A proline on a surface loop is the landmark of this site on MazF, an mRNA interferase from Actinomycetes. Its ring lies at the edge of a patch of largely hydrophobic strand residues, with several acidic side chains nearby. The binder aimed at this patch was a 117-residue nanobody.

Target sequence: MVNPRFGEVWNAPSGSVLPGGMLCLIVSSDDFNRIRRQYVIVEVVADQLSGDAIICDLGPIGVALTGAPFTVGSSWFAEAESPLAVLDKPIARRAADQIRAILGP

Starting nanobody: EVQLVESGGGLVQPGGSLRLSCAASGGTISGATIGWFRQAPGKEREFVAAINTSNGNTAYADSVKGRFTISADNSKNTAYLQMNSLKPEDTAVYYCAKIEYRGRTDWGQGTLVTVSS

The predicted pose of the binder on its target:
Amino acid sequence: MVNPRFGEVWNAPSGSVLPGGMLCLIVSSDDFNRIRRQYVIVEVVADQLSGDAIICDLGPIGVALTGAPFTVGSSWFAEAESPLAVLDKPIARRAADQIRAILGP
Amino acid sequence: EVQLVESGGGLVQPGGSLRLSCAASGGTISGATIGWFRQAPGKEREFVAAINTSNGNTAYADSVKGRFTISADNSKNTAYLQMNSLKPEDTAVYYCAKIEYRGRTDWGQGTLVTVSS
């Protein structure tokens, strides 16, 4: 069983909710992930969406859709082997900060 | 389905250089993001470098920044990793991958790099 961590980008292949999987960034903390066995993630896409999308540029990996976080269980990663990338801490924190900023007081 | 074949690994002394190649067939690397990853014995696979073949943007792991250079030649359907100033810590099996946003990432078979005196 794999242990996705904050700041990691994963391809969650078949066995997840989406056929063929989805590229996603883990934005929940390591403590939350370990204790809850749940993960708050954002989808990573190849390119910037138009207009008013809330996104975080991850460089050559793509852009994180930080305006649409969601929670998944450990079964999301049941057939995953390892992360595709581990983001530099400042980039990962920026994505989390954007999510934090859309939450109400 | 794209097939990726790594080559260029071998034994090299510390401070030496190697150039790895990742040749693609059955699909194109143009418009894709290609990554290099490495796995040392007993360790998790780690990210090394990536290139967006559409715009040429690159990223590197801190441990290789300044020493490794990723590039791509879309006309040859091949990505490269130039590794300079190699250290024993760089010893690993190196894999290339075509990163997939909706679907399973395609991986090569790996090529062994050993940095040892």

Every structure and every effect on binding described here came from a prediction model, and none was measured. Residues are numbered sequentially along each chain, rather than by an antibody scheme.

In the starting model, the nanobody's CDR1 and CDR2 met that proline, the target's P60. CDR3 lay across the target's strands, while framework residues F37, F47 and W107 covered the target's L84 and A85. Each variant was built on the best design so far, called the parent, and compared with it.

## Variant 1: N57E/Y101L

The nanobody's N57, in CDR2, only grazed the target's P60. Y101, in CDR3, packed against the target's L23, V44, V45, A46 and I61. It also formed a backbone hydrogen bond with L23 and reached the backbone of I61 with its hydroxyl.

The calculation disfavored N57E/Y101L and found no reliable binding pose. Leucine is hydrophobic but lacks tyrosine's reach and hydroxyl, a plausible cause, although the new charge at 57 may have contributed.

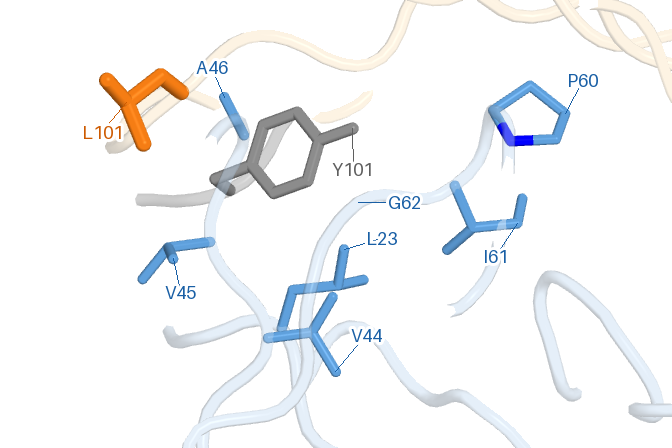
Y101L beside target residues L23, V44, V45, A46 and I61, with the old side chain in gray, the new one in orange and the target's residues in blue. Throughout, dashed lines are the polar contacts of just the one model drawn; a bond that most other predictions lack is treated as absent in the text.

## Variant 2: T33V/Y101R/R102S

Three substitutions came together here. T33, in CDR1, hydrogen-bonded to the backbone of the target's P60, Y101 lay in its hydrophobic patch, and R102, in CDR3, formed a salt bridge with the target's E43.

The variant ranked worse, with no convincing pose. Valine lacks threonine's hydroxyl, arginine brings charge to a nonpolar surface, and serine cannot form a salt bridge. Any of these could have been responsible.

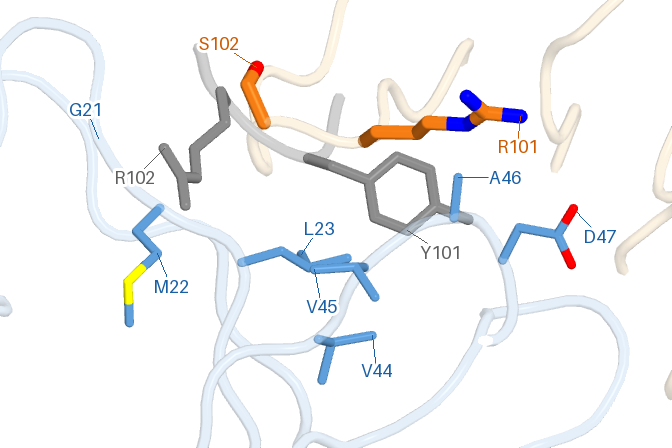
Y101R and R102S near target residues M22, L23, V44 and V45.

## Variant 3: A59F/Y101I/G103N

The nanobody's A59, in CDR2, rested against the target's P60. In CDR3, Y101 covered the target's L23 and its neighbors, while G103 used its backbone to hydrogen-bond with the target's N11 and G20.

This combination was disfavored, and the model could not place it with confidence. Losing the tyrosine ring was again a possible cause, but the added bulk at 59 and 103 could not be separated from it.

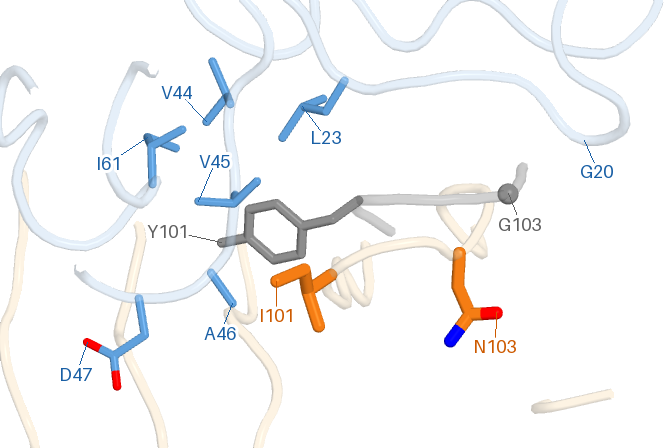
Y101I and G103N with target residues G20, L23, V44 and I61.

## Variant 4: T33V/I99A

This pair changed T33, the hydrogen-bond partner of the target's P60, and CDR3's I99, which lightly touched the target's L23, I61 and L84.

It ranked below the parent and yielded no dependable pose. Valine has nearly the shape of threonine, so the missing hydroxyl may have mattered. Alanine at 99 could also have left a gap between hydrophobic surfaces.

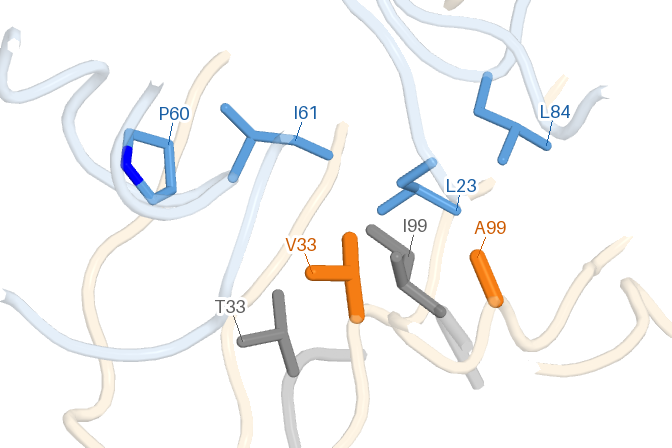
I99A and T33V among target residues L23, P60, I61 and L84.

## Variant 5: I99W/E100F/Y101L

Three consecutive CDR3 residues were replaced. I99 sat at the fringe of the target's L23, I61 and L84, the backbone of E100 hydrogen-bonded to the target's N11, and Y101 packed against the strands.

The calculation disfavored the result, leaving its pose uncertain. All three new side chains were hydrophobic, which suggests that nonpolar character alone was not enough here and that shape mattered too.

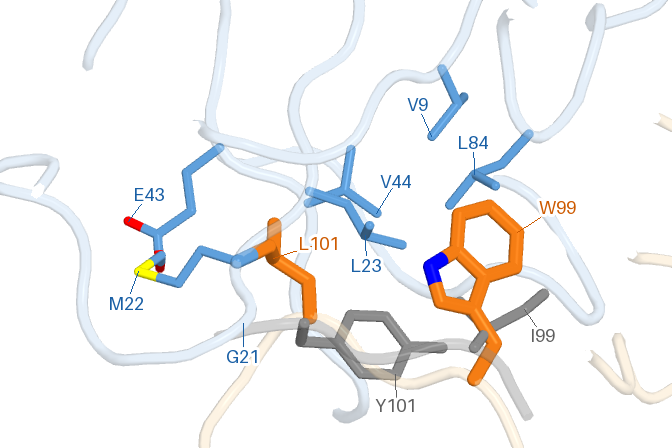
Y101L and I99W near target residues M22, L23, V44 and L84.

## Variant 6: G103N/R104K

Further along CDR3, G103 made backbone hydrogen bonds to the target's N11 and G20, and R104 leaned on the target's P13.

The variant ranked worse, and no trustworthy complex emerged. Asparagine could in principle keep the backbone bonds, and lysine preserves the charge, so the parent's contacts offered no clear explanation.

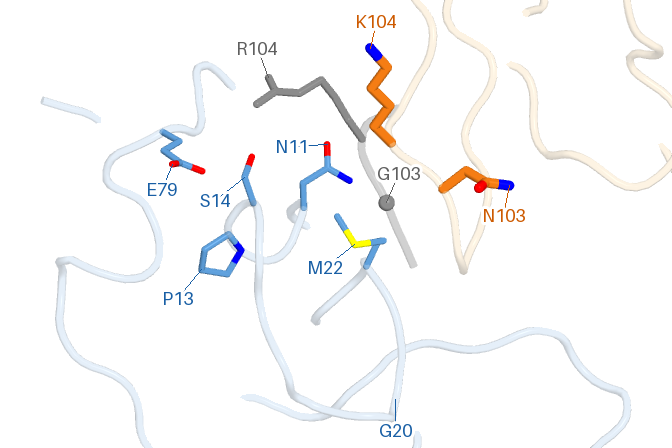
R104K and G103N beside target residues N11, P13 and G20.

## Variant 7: N52F

The nanobody's N52, in CDR2, packed against the target's P60.

Phenylalanine in its place was disfavored by the calculation, which gave no secure pose. Aromatic rings often stack well on proline, but this one may have been too rigid for the space, and it offered nothing to nearby polar groups.

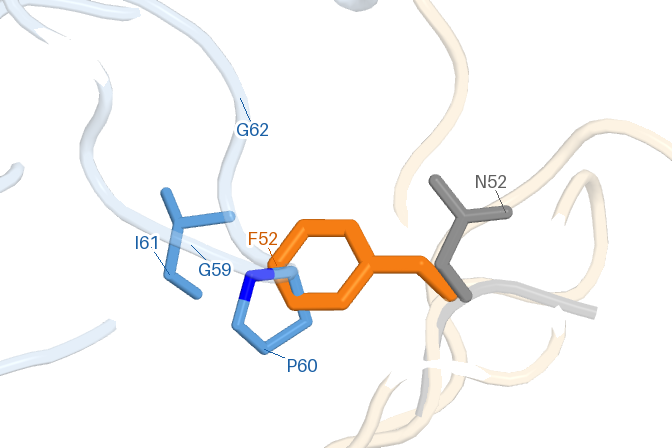
N52F next to target residues G59, P60, I61 and G62.

## Variant 8: E100Y

E100, in CDR3, met the target through a hydrogen bond from its backbone to N11.

With tyrosine there, the design ranked worse and could not be docked confidently. A backbone bond does not directly require glutamate, so the effect may have been indirect, perhaps through the shape of the loop.

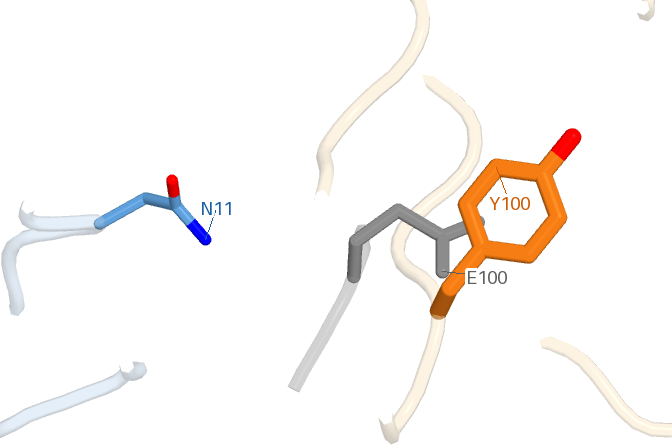
E100Y beside the target's N11.

## Variant 9: N52R/A59S/R104N

Two of these substitutions fell in CDR2, where N52 and A59 both packed on the target's P60. The third replaced R104, the CDR3 residue resting on the target's P13.

The calculation favored this variant, and it became the parent. R52 formed a salt bridge with the target's D47 and a hydrogen bond to the backbone of A46. S59 still packed on P60, while N104 only brushed the target's N11 and P13. Arginine's long reach to an acidic partner is the most obvious explanation, though the three changes were not tested apart.

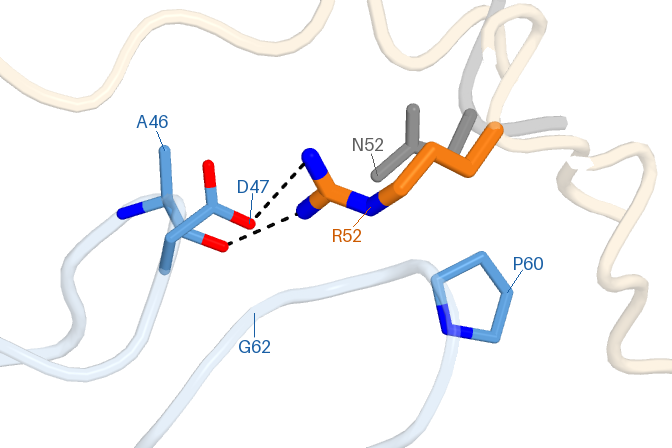
N52R with target residues A46, D47, P60 and G62.

## Variant 10: E100D/R102H

In the new parent, the nanobody's E100 made only slight contact with the target's N11 and L23. R102 packed on the target's M22 and paired with E43.

E100D/R102H ranked worse, without a credible pose. Histidine is shorter than arginine and mostly uncharged at neutral pH, so it probably could not keep the salt bridge. The shorter acid at 100 may also have played a part.

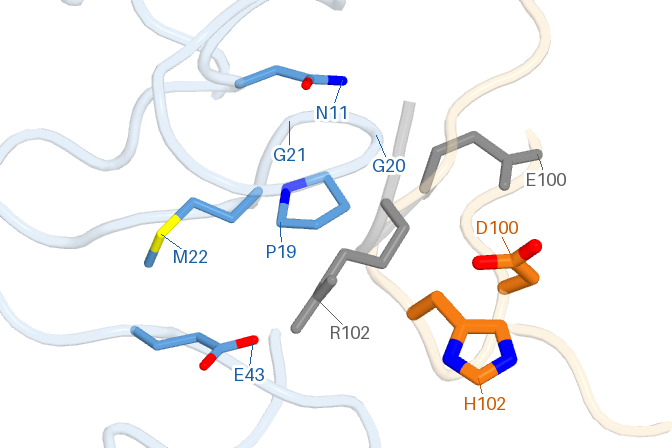
R102H and E100D near target residues N11, M22 and E43.

## Variant 11: R52W/R102F

Two nanobody arginines were exchanged for aromatic residues. R52 had engaged the target's A46 and D47, and R102 the target's M22 and E43.

The variant was strongly disfavored, and the model settled on no reliable arrangement. Neither ring can balance a carboxylate's charge, so the loss of both salt bridges was a likely cause, with the share of each unknown.

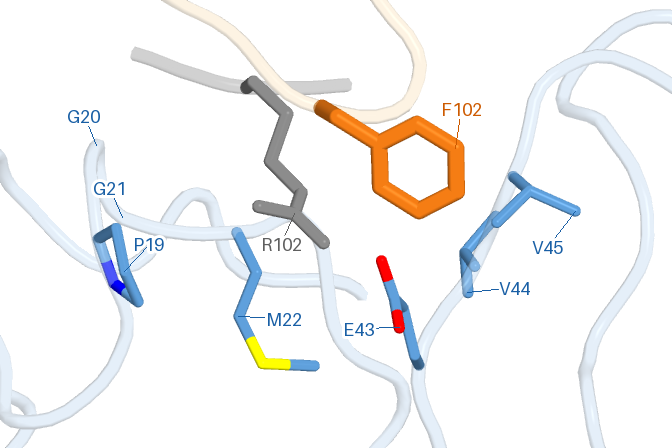
R102F beside target residues G21, M22, E43 and V44.

## Variant 12: T58G/S59L

These CDR2 neighbors both faced the target's P60, with T58 just touching it and S59 packed against it.

The pair ranked better and was carried forward. L59 packed on the target's P60, I61 and L87, and the framework's F47 gained contact with the target's V86. G58 remained marginal to the interface. Leucine plausibly filled a hydrophobic space that serine could not span, although glycine may have helped the backbone adjust.

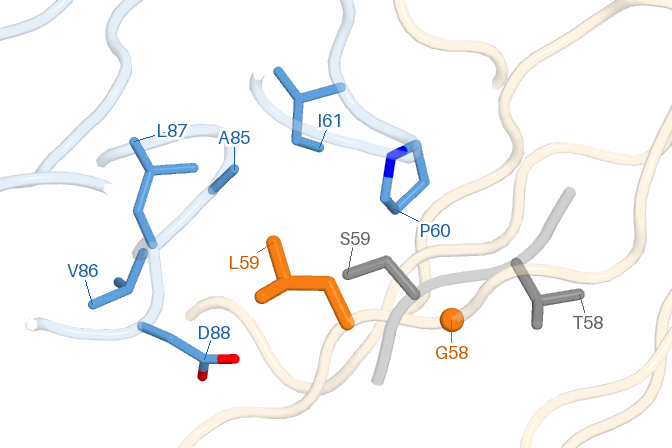
S59L and T58G with target residues P60, I61, V86 and L87.

## Variant 13: G103R

The nanobody's G103 had no side chain to offer, and held the target's N11 and G20 through backbone hydrogen bonds.

Arginine here was strongly favored by the calculation, making this variant the next parent. R103 kept the same backbone bonds and showed no new side-chain contact, so the contacts did not explain the gain. Arginine might have steadied the loop or complemented the target's acidic surface from a distance, but both ideas are conjecture.

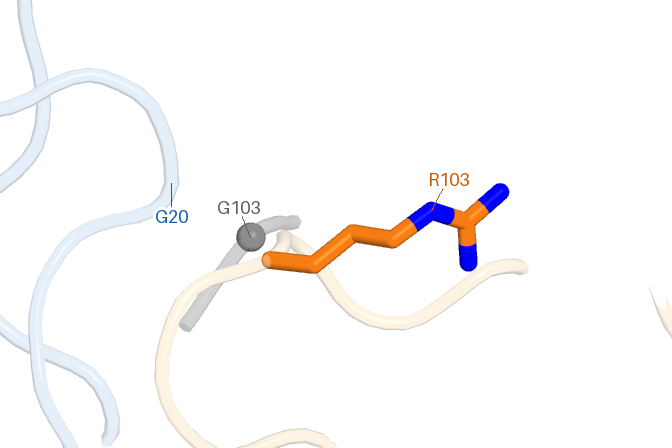
G103R next to the target's G20.

## Variant 14: N57Q/L59S

In CDR2, N57 skimmed the target's P60, while L59 spanned the target's P60, I61 and L87.

This variant ranked far worse. Q57 packed on the target's G59 and P60, and the nanobody's R52 and N104 gained hydrogen bonds to the backbones of the target's G59 and G20, respectively. S59, however, reached only P60. The added contacts apparently did not make up for the lost hydrophobic packing, which supports a role for leucine without isolating it.

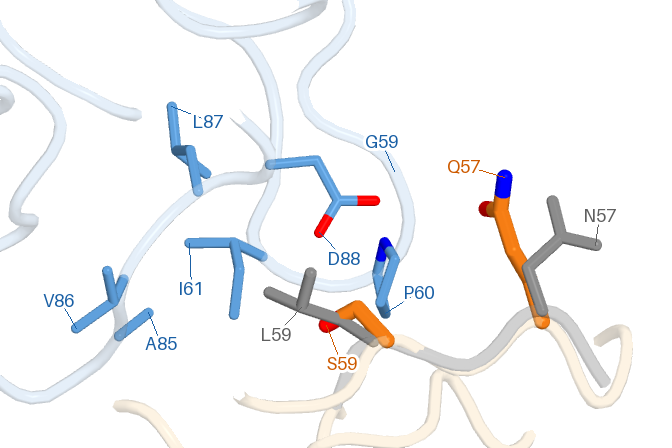
L59S and N57Q near target residues G59, P60, I61 and L87.

## Variant 15: Y101I

The nanobody's Y101 still packed against the target's L23, V44, V45, A46 and I61, with hydrogen bonds to the backbones of L23 and I61.

The calculation strongly disfavored isoleucine and produced no confident placement. As a single substitution, this tied the loss to position 101. A short, branched side chain probably could neither cover the patch nor replace the hydroxyl's bond.

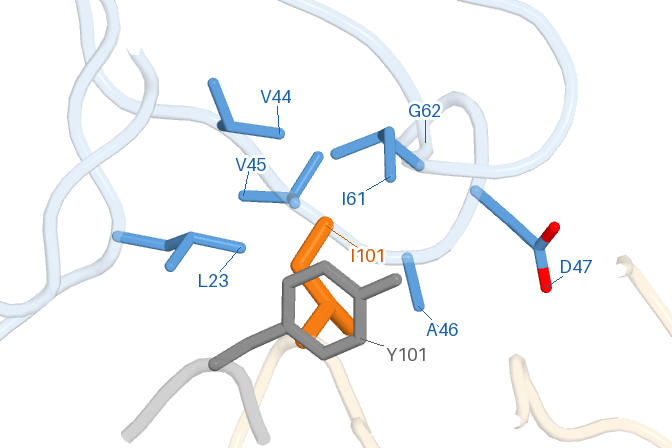
Y101I among target residues L23, V44, V45, A46 and I61.

## Variant 16: T33I/R103S/T105S

The nanobody's T33 both packed on and hydrogen-bonded to the target's P60. In CDR3, R103 made backbone bonds to the target's N11 and G20, and T105 lightly contacted the target's N11 and L84.

The triple substitution ranked far below the parent, with its pose unresolved. It removed both the hydroxyl at 33 and the arginine that had been favored at 103, and either could account for the drop. The role of serine at 105 remained unknown.

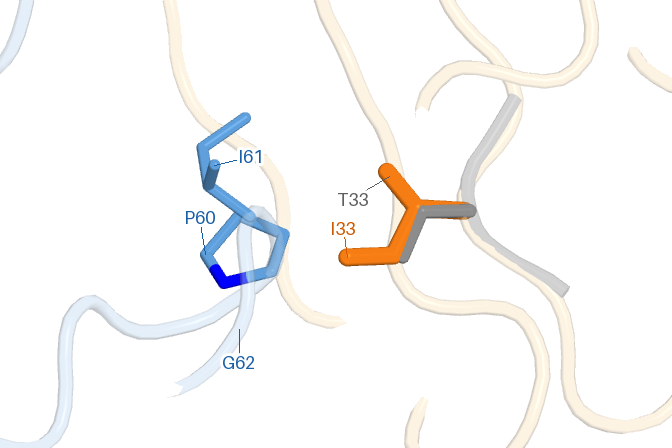
T33I beside target residues P60, I61 and G62.

## Variant 17: R52V

The nanobody's R52 lay against the target's P60, hydrogen-bonded to the backbone of A46 and formed a salt bridge with D47.

Valine was heavily disfavored, and no dependable complex was predicted. It is too short to reach those polar partners and has no group to bond with them. This single change showed that the prediction relied on the arginine, probably for both its length and its charge.

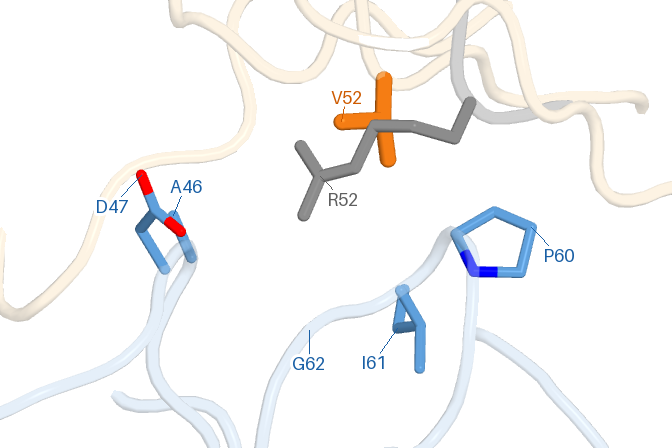
R52V with target residues A46, D47 and P60.

## Variant 18: T33V/Y101H/N104R

The nanobody's T33 held the target's P60, Y101 occupied the patch between the target's L23 and I61, and N104 grazed the target's N11, G20 and G21.

The variant ranked far worse. V33 lost the hydrogen bond and only brushed P60 and I61. H101 kept most of the packing and the bond to I61's backbone, but lost its packing on I61 and the backbone bond with L23. R104 gained a salt bridge with the target's E79, while R103 lost its backbone bonds to N11 and G20. CDR3 seems to have slipped, at a cost that the new salt bridge did not repay.

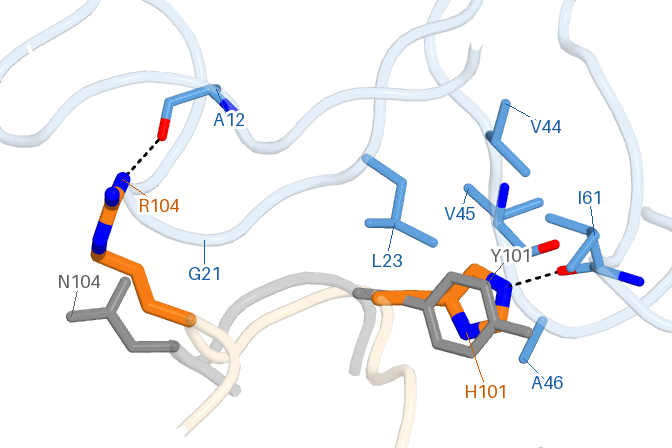
Y101H and N104R near target residues G21, L23, V44 and I61.

## The final design

The best design was variant 13, which carried N52R/T58G/A59L/G103R/R104N. It ranked far better than the starting nanobody, and its predicted interface was moderately confident.

Final nanobody: EVQLVESGGGLVQPGGSLRLSCAASGGTISGATIGWFRQAPGKEREFVAAIRTSNGNGLYADSVKGRFTISADNSKNTAYLQMNSLKPEDTAVYYCAKIEYRRNTDWGQGTLVTVSS

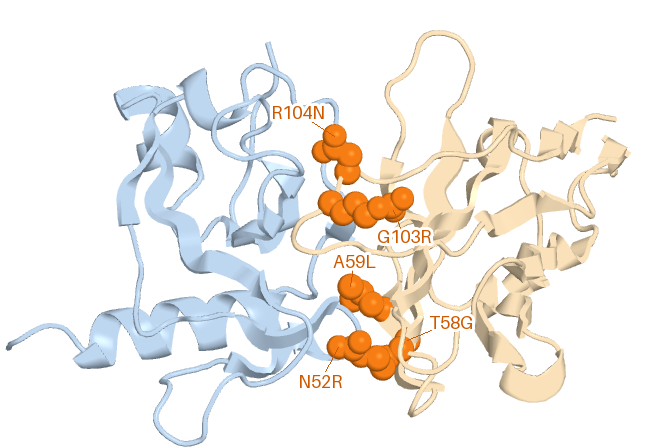
The final complex, with the target in pale blue, the nanobody in pale orange and the side chains that differ from the start as orange spheres.

## What this target wants

The predictions favored a tyrosine at nanobody position 101, covering the target's L23, V44, V45, A46 and I61 while hydrogen-bonding to backbone. Every variant that replaced it ranked worse. On either side, they favored arginines at 52 and 102, paired with the target's D47 and E43. The evidence was firmer for 52, since 102 was never changed alone. Arginine at 103 was also strongly favored, for reasons its backbone contacts with the target's N11 and G20 did not reveal.

Around the target's P60, the favored combination was a hydrogen-bonding threonine at 33 and a leucine at 59, next to glycine at 58, though none of these was tested singly. The framework's F37, F47 and W107 covered the target's L84 to V86 and were never varied. The nanobody's K65 paired with the target's D88, while its D62 left a like charge close to that same residue, also untested.

The calculations argued against nonpolar replacements at 52, a tyrosine at 100, and changes that give up the ring at 101 or the backbone hydrogen bonds of CDR3. Extra contacts at the edge of the site did not rescue variants that had lost these central bonds or the hydrophobic packing at 59.